Step by Step Along an Antibody Interface with a DUF6881 Domain-Containing Protein

The target is a DUF6881 domain-containing protein from Paenibacillaceae: MEYLRCKWIHDLVNEPTIIILEIDENRFETRKIEIFRDGKFGIAAPNLEYMNTRLGEVPLPEMEEIARDEQFKVQIISSQEFNEIWRDKIQLFIRFLKD

The starting binder is an antibody Fv, a heavy and a light variable domain: VH: QVQLVQSGAEVKKPGASVKVSCKASGYIFTSYYINWVRQAPGQGLEWMGWIAPNSGGTNYAQKVQGRVTMTADTSTSTAYMDLRSLRSDDTAVYYCARSLSPVFTRRSNGLDVWGQGTTVTVSS VL: DIVMTQTPLSLSVTPGQPASISCKSSQSLVDSFGDTYLYWYLQKPGQPPQLLIYEGSNRFSGVPDRFSGSGSGTDFTLKISRVEAEDVGIYYCMQDLQYPYTFGQGTKVEIK

Predicted structure:
């Protein structure tokens, strides 16, 4: 498993500005967190989609390829960093389901 | 400047194949889907499918499934659409178009940049 | 497949007057989170389509503010507040909620 954080610099409405990814050894997304400009978030995992965040249908390009585009700022993060954010978002999602 | 430039017009007989090229420039080719959309004379737009150039992953409209192959050459930033077993109702202008969002964000397939189109005429 | 139905199929507009184009889908294009899977394109004579409105109501970069998209559920509208000569062409709505992506049949806008 590899963990990436990507900042996406753009002027689009309703598209995420931060994308946080867990990818497997074949570079398929297995968990995803998207942060939107207004502070809302989406999450995805197998059989889970919230706020229309979806796992990608294709392998992720290499980090160096993504980073060649100045609109993307990409860094490797630890599994601990990812899981802390994921835990916080999943708890908020569970509360949303009860409301 | 983001740009998609397509190959020239083609005239084919029924049963033949056609391969249309779409050369991308001004952006990172491997980060975005390339869609193919066709337009028969005097008709509307019909989505044919997309390719993710980095992996070669594809999704084809069922109407053309089995007759279409979409490929990409990342070294030349060029996408290709190969349509086989041509019929007269395949006569159309074929467009390539880039997705609005990269392959690793929320899936959005607004088509923000279009090639100029390639006319394919299939006649006996 | 999601069927997209546009009305009218053609309209002639006096320059400077408003125009309105309807697009109806065979199922909702707005999900339970409020996101809209609808797009508007203009195809000017002899040109490829160009994106006008993304995700229901957002003007794409460089699109004049006389264009506006609205609607919810299955019913969507593109409005042109003051039609200009450069607005002539065929307008298409499109959905990307599910495969295959589908377009409306088009609305031809002409100057009268």
């Amino acid at each position: 498993m590899e963990y990436l954080r990507c900042k996406w610099i753009h002027d689009l409405v309703n598209e995420p500005t931060i994308i946080i990814l867990e990818i497997d050894e074949n570079r398929f997304e297995t968990r995803k967190i998207e942060i939107f400009r207004d502070g809302k978030f989406g999450i995805a995992a197998p059989n889970l989609e919230y706020m229309n965040t979806r796992l990608g249908e294709v392998p992720l390009p290499e980090m160096e390829e993504i980073a060649r585009d100045e609109q993307f700022k990409v860094q490797i993060i630890s599994s601990q960093e990812f899981n802390e954010i994921w835990r916080d978002k999943i708890q908020l999602f569970i509360r949303f389901l009860k409301d | 400047q983001v740009q998609l430039v397509q190959s020239g017009a083609e005239v084919k007989k029924p049963g033949a194949s056609v391969k249309v090229s779409c050369k991308a420039s001004g952006y990172i080719f491997t980060s975005y889907y390339i869609n193919w959309v066709r337009q028969a004379p005097g008709q509307g737009l019909e989505w044919m499918g997309w390719i993710a150039p980095n992996s070669g992953g594809t999704n084809y409209a069922q109407k053309v499934q089995g007759r279409v192959t979409m490929t990409a050459d990342t070294s030349t930033s060029t996408a290709y659409m190969d349509l086989r077993s041509l019929r007269s109702d395949d006569t159309a202008v074929y467009y390539c178009a880039r997705s609005l969002s990269p392959v690793f964000t929320r899936r959005s397939n607004g088509l923000d940049v279009w090639g100029q189109g390639t006319t394919v005429t299939v006649s006996s | 497949d999601i069927v997209m139905t546009q009305t009218p199929l053609s309209l002639s507009v006096t320059p400077g007057q408003p125009a309105s184009i309807s697009c109806k889908s065979s199922q909702s294009l707005v999900d339970s989170f409020g996101d809209t899977y609808l797009y508007w394109y203009l195809q000017k004579p002899g040109q490829p389509p160009q994106l006008l409105i993304y995700e229901g109501s957002n003007r794409f970069s460089g699109v004049p503010d006389r264009f506006s998209g609205s609607g919810s559920g299955t019913d969507f509208t593109l409005k042109i507040s003051r039609v200009e000569a450069e607005d002539v062409g065929i307008y298409y709505c499109m959905q990307d909620l599910q495969y295959p992506y589908t377009f409306g049949q088009g609305t031809k806008v002409e100057i009268k």

Everything here is computed, not measured: the structures are models of the target and binder together, and each verdict on binding is a prediction drawn from them. Numbering simply counts along each chain as shown. Residues marked heavy or light belong to the binder, and the rest belong to the target.

The site combines a greasy patch (W8, I19, L60, I66, F72), a proline-bearing loop (V58, P59, P61), a polar stretch around N14 and N52, and scattered charges, including E15, E34, R54, E57, E65, R68 and D69. In the starting model, the heavy chain's third loop (CDR-H3) reached into the greasy patch through P102 and F104. Its first two loops lay along the proline-bearing loop and the charged helix beside it. The light chain covered N52, Y50, M51 and E57. Each step below tried substitutions on the incumbent, the best design so far.

The first step was heavy V103S/F104L, in the middle of CDR-H3. It underperformed the incumbent in silico by a wide margin, so the start stayed. V103 had packed against V58 and P61, while F104 lay against L60, I66 and F72, with its backbone hydrogen-bonded to K32. Neither new side chain could be placed with confidence. Serine is small and polar, a likely poor substitute for valine beside greasy neighbors.

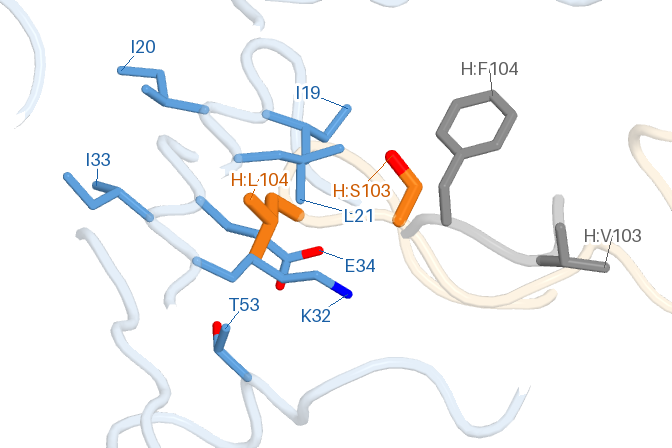
Heavy V103S/F104L laid onto the earlier design's pose, near target residues I19, L21, K32 and E34, with the old side chains gray, the new ones orange and the target's residues blue. Dashes in these pictures mark polar contacts in a single prediction; only those that persist from model to model count as bonds in the text.

Next came heavy S31R/L100D, in CDR-H1 and CDR-H3. The pair was predicted to be very harmful, and the incumbent held. S31 had only grazed I66, while L100 had packed against L12. The model gave no reliable position for either replacement. A charged aspartate probably suits the neighborhood of L12 less well than leucine.

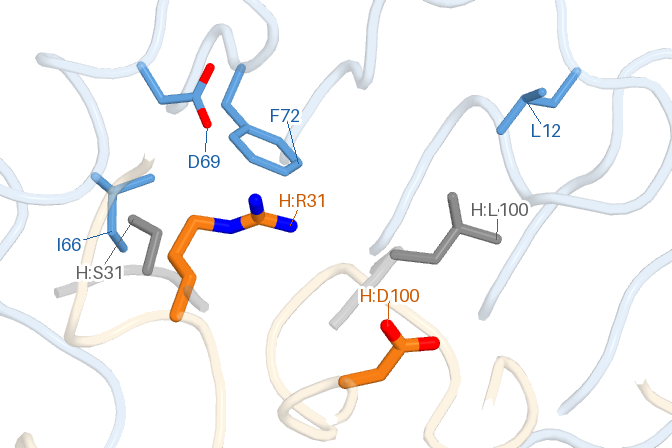
Heavy S31R/L100D near target residues L12, I66, D69 and F72.

In the light chain, D31S/Y99F was tried. It came out far behind in the prediction and was dropped. S31 kept the hydrogen bond to N52 that D31 had made. Y99 had both packed on E57 and hydrogen-bonded to it, and F99 held neither contact. Phenylalanine lacks tyrosine's hydroxyl, which may explain the lost bond. Elsewhere, heavy R106 shifted towards the like-charged R54 and gave up its bonds to N14 and E34.

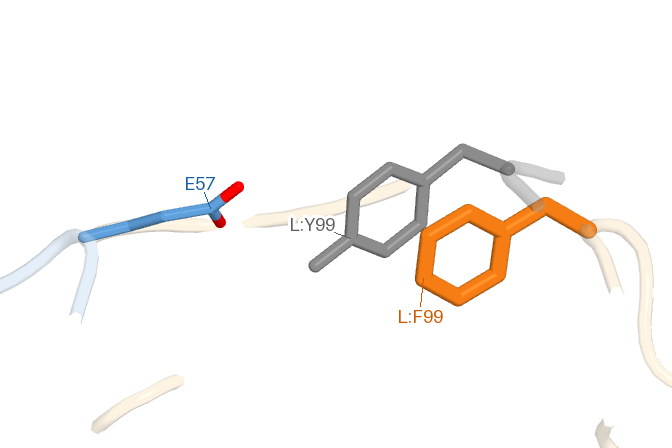
Light Y99F beside target residue E57.

Heavy I28E/F104H followed. Predicted affinity was lower, and the incumbent remained. E28 formed a salt bridge with R68, but that was not enough to rescue the pair. H104 kept the backbone bond to K32 and the packing on L60 and F72, yet lost I66. Histidine is more polar than phenylalanine, which may count against it in this greasy pocket.

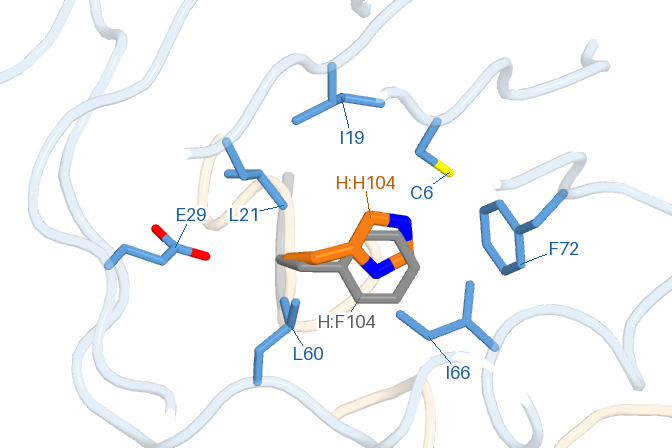
Heavy F104H among target residues C6, I19, L60, I66 and F72.

The step after that paired heavy I28T with light Y37F. It outperformed the incumbent in silico, and both substitutions were carried forward. The local contacts do not explain why: T28 only brushed E65, R68 and D69, where I28 had packed on R68 and D69, and F37 gave up Y37's hydrogen bonds to N52 and R54. One possible contributor lay elsewhere, as heavy R107 gained a salt bridge with the oppositely charged E57.

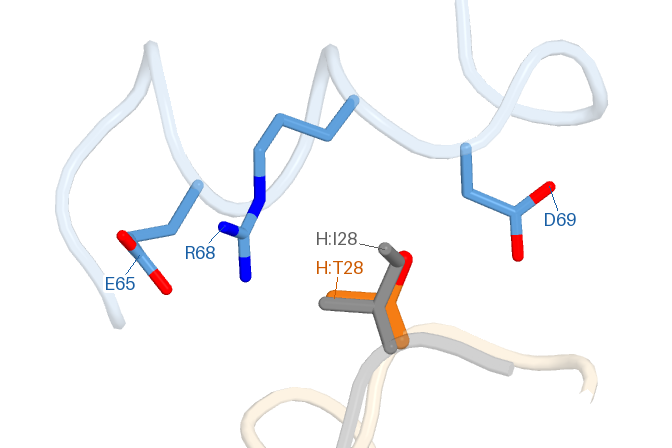
Heavy I28T near target residues E65, R68 and D69.

Heavy V103A was then combined with light L97G. The result was far behind in the prediction, so neither was kept. L97 had no steady contact with the target before or after the change. V103 had packed on V58 and P61, and A103 held on to neither, plausibly because alanine is too small. Heavy R106 also lost its backbone bond to E34 and its packing on F36.

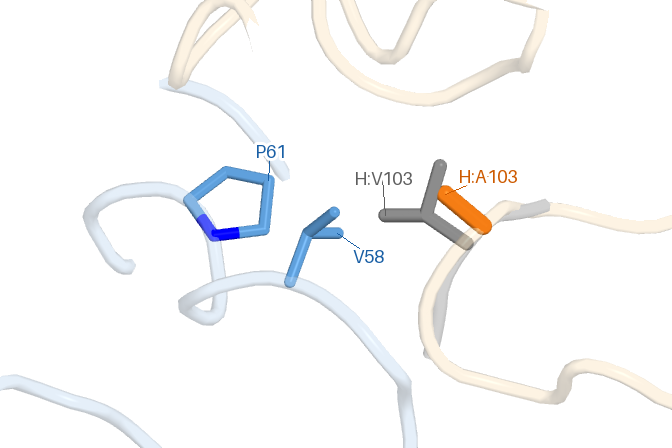
Heavy V103A near target residues V58 and P61.

Heavy P102I/light Y54F came next, and it was predicted to be severely harmful. The incumbent stood. I102 still packed on W8 and F72, just as P102 had. F54 lost the packing on L12 and V13 and the hydrogen bond to V13's backbone, resting on N14 instead. Heavy S101 also lost its bond to E15, and R106 its backbone bond to E34. The contacts do not settle which substitution did the damage.

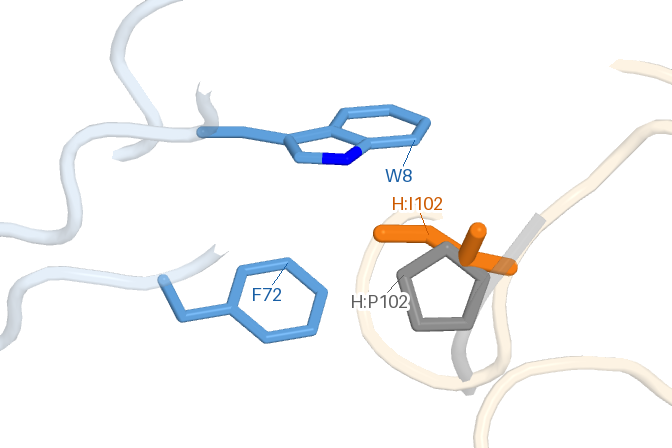
Heavy P102I beside target residues W8 and F72.

Two light-chain positions in CDR-L1 changed together in D35T/F37Q. Predicted affinity was lower, and the incumbent was retained. D35 had hydrogen-bonded to N14 and N52, whereas T35 only packed on N52. Position 37 made just glancing contact in either form. The missing hydrogen bonds at 35 may be part of the cost.

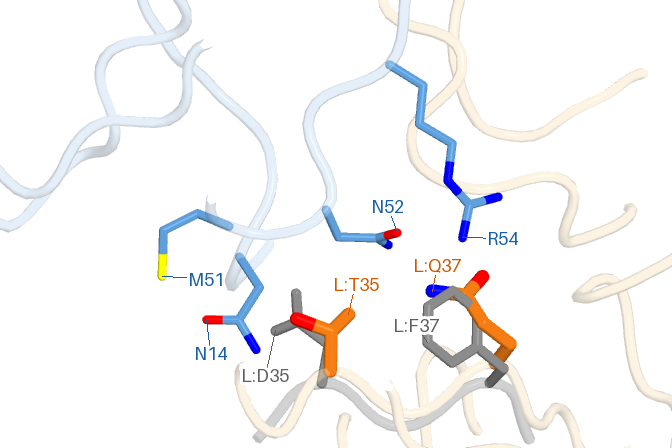
Light D35T/F37Q near target residues N14, M51, N52 and R54.

The following step was heavy Y32T/light Y54W. It underperformed heavily in silico, leaving the incumbent in place. Y32 had hydrogen-bonded to Q71, and T32 made no lasting contact, perhaps because threonine is much shorter. W54 packed on L12, N14 and E15 but lost the hydrogen bond to V13's backbone. Both changes removed a bond, so the blame cannot be divided.

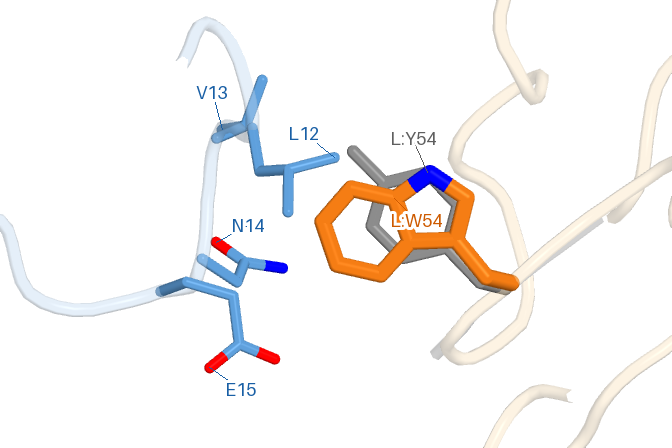
Light Y54W near target residues L12, V13, N14 and E15.

Heavy S55T/S101A touched CDR-H2 and CDR-H3. It was predicted to be strongly harmful and went no further. T55 packed on P59 as S55 had. S101, however, had hydrogen-bonded to E15, and A101 packed on W8 instead. Alanine has no hydroxyl with which to keep that bond, a likely part of the loss. Backbone bonds from heavy T105 to K32 and from R106 to E34 disappeared too.

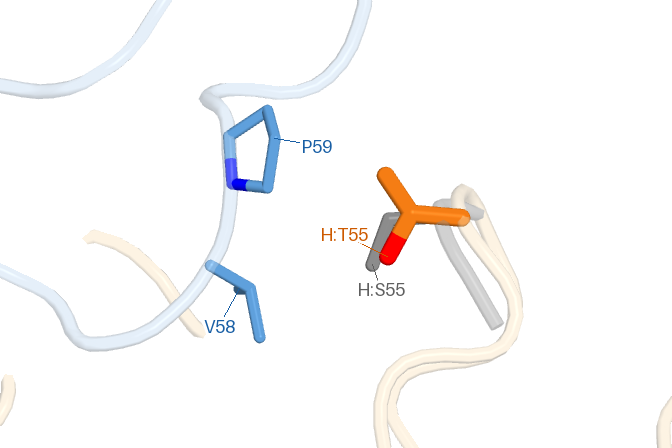
Heavy S55T beside target residues V58 and P59.

Light F37D/Y99G gave another pairing in the light chain. It came out far behind in the prediction, and the incumbent was unchanged. D37 gained a hydrogen bond to N52 and a salt bridge with R54. G99, having no side chain, lost all that Y99 had made with E57, and light D31 and D35 both let go of N52. The new salt bridge evidently did not make up for the losses in the model.

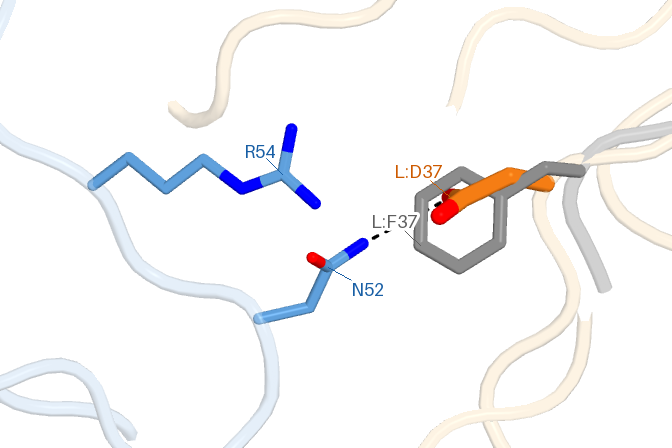
Light F37D near target residues N52 and R54.

Heavy F104Y/light D35P was the next pair. It fell behind the incumbent in silico and was set aside. Y104 kept every contact F104 had made and added P61, so its own contacts offer no explanation. P35 still packed on N52 but lost D35's hydrogen bonds to N14 and N52, which a proline side chain cannot make. Heavy R107 also lost its salt bridge with E57.

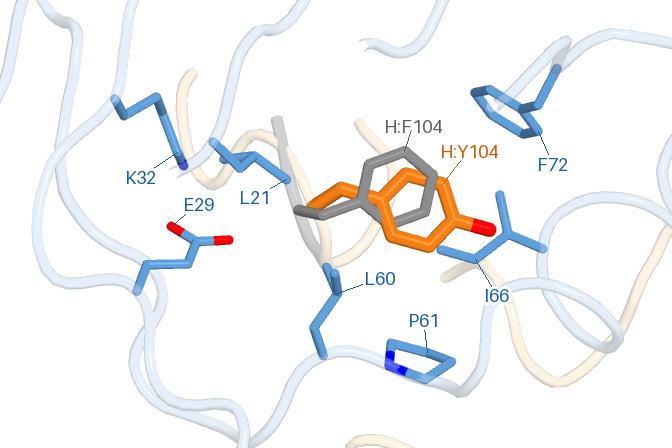
Heavy F104Y among target residues K32, L60, P61, I66 and F72.

Heavy N54D/R106A followed, and it was predicted to be harmless: about level with the incumbent, which therefore stayed. D54 packed on P61 as N54 had. R106 had bonded to the backbone of N14 and, through its own backbone, to E34, and had packed on F36 and N52. A106 merely skimmed R54 and G56. Those contacts may have been worth little overall, unless N54D hid a cost.

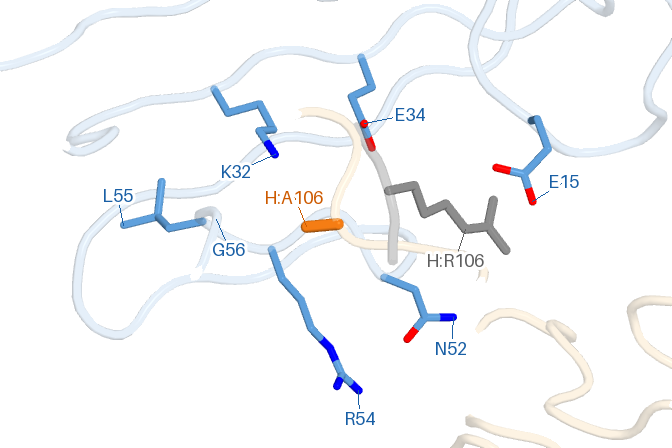
Heavy R106A near target residues E15, E34, N52, R54 and G56.

Heavy S31V/T105S then came out ahead in the prediction, and the pair became part of the incumbent. V31 packed on P61 and I66, where S31 had hardly met the target. A hydrophobic side chain plausibly suits those two neighbors. S105 gave up T105's packing on W8 and I19 while keeping the backbone bond to K32, and F104 gained contacts with C6 and I19.

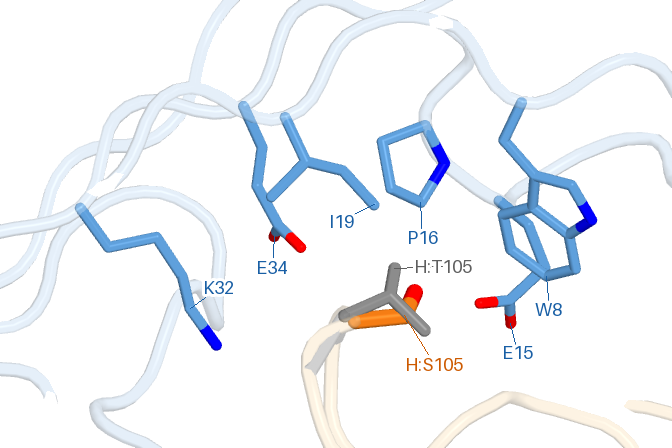
Heavy T105S near target residues W8, E15, I19, K32 and E34.

Heavy N59K/light Y54N was tried on that design. Predicted affinity was essentially unchanged, so the incumbent was kept. K59 made no steady contact with the target, and N54 lost Y54's packing on L12 and its bond to V13's backbone. Heavy T28, meanwhile, gained packing on D69 and a hydrogen bond to it, and T30 packed on E65. Such gains may have offset the losses.

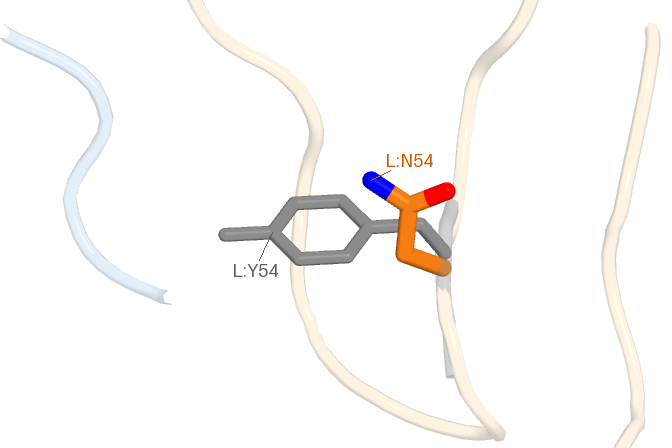
Light Y54N, with the old binder laid onto the new pose and no target residue close enough to be drawn.

Light D31G/F33Y returned to CDR-L1. It outperformed the incumbent in silico, and both substitutions were adopted. G31 gave up the hydrogen bond to N52, while Y33 packed on Y50, M51 and F96 just as F33 had. The clearest gains were in the heavy chain: R106 bonded to the backbone of L55, and R107 formed a salt bridge with E34. That pairing of opposite charges may have helped.

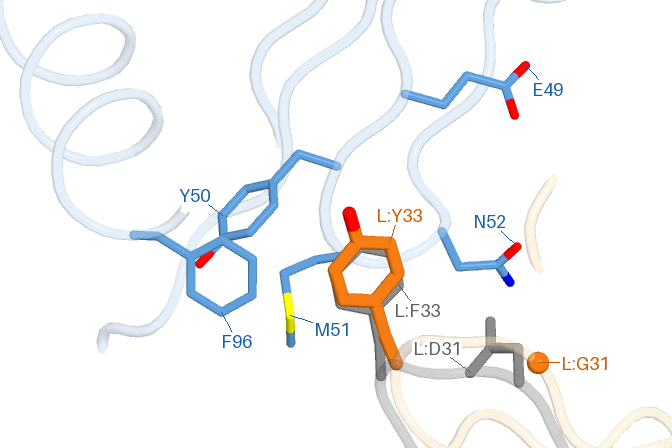
Light D31G/F33Y near target residues E49, Y50, M51, N52 and F96.

Heavy R107Y was then paired with light Y33N. The pair was predicted to be harmful and was not carried forward. R107 had held a salt bridge with E34 and hydrogen bonds to T53 and to the backbones of N14, M51 and N52. Y107 only grazed E15 and N52, and an uncharged tyrosine cannot replace the salt bridge. N33 gained bonds to N52 and M51's backbone but lost its packing on Y50 and F96.

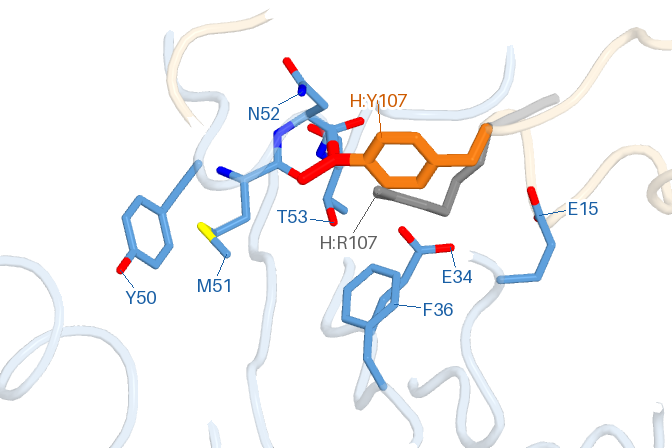
Heavy R107Y near target residues E15, E34, M51, N52 and T53.

The best design was therefore the one reached with light D31G/F33Y. It carries heavy I28T, S31V and T105S and light D31G, F33Y and Y37F, and its predicted affinity is far higher than the start's: VH: QVQLVQSGAEVKKPGASVKVSCKASGYTFTVYYINWVRQAPGQGLEWMGWIAPNSGGTNYAQKVQGRVTMTADTSTSTAYMDLRSLRSDDTAVYYCARSLSPVFSRRSNGLDVWGQGTTVTVSS VL: DIVMTQTPLSLSVTPGQPASISCKSSQSLVGSYGDTFLYWYLQKPGQPPQLLIYEGSNRFSGVPDRFSGSGSGTDFTLKISRVEAEDVGIYYCMQDLQYPYTFGQGTKVEIK

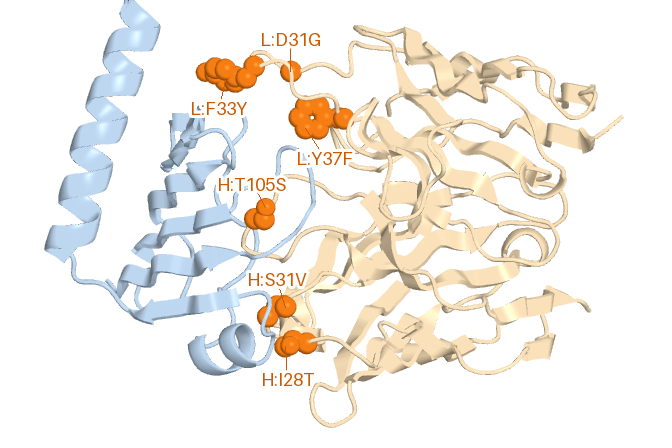
The whole final complex, with the target pale blue, the binder pale orange and the side chains that differ from the start shown as orange spheres.

What does this target want from a binder? The predictions favor a hydrophobic center in CDR-H3. Heavy F104 fills the pocket formed by C6, I19, L60, I66 and F72, and leucine, histidine and tyrosine there all came out behind, though always alongside another change. Heavy V103 covers V58 and P61, and the smaller serine and alanine both fared badly in their pairs. Heavy V31 adds a greasy contact with P61 and I66, in a pair that was predicted to help.

Around that center, the predictions favor polar and charged side chains that match their partners. Heavy R107 suits E34 and the nearby backbone. Light Y99 suits E57, and both of its replacements lost that contact in designs that ranked far lower. Heavy Y32 with Q71, and heavy S101 with E15, look worth keeping on thinner evidence. Light D35 also seems better kept than changed to threonine or proline. An aromatic residue at light 33 sits well on Y50, M51 and F96, and phenylalanine at light 37 belongs to a favored pair, while glutamine and aspartate there did not.

The predictions advise against shrinking heavy 103, removing the hydroxyl at light 99, or trusting a new salt bridge to pay for lost contacts, as heavy I28E and light F37D showed. Some positions remain open. Heavy R106A was tolerated alongside N54D, and light Y54 gave mixed results: phenylalanine and tryptophan appeared in poor pairs, asparagine in a neutral one. Since every step changed two residues, these lessons are best read as leads to test one substitution at a time.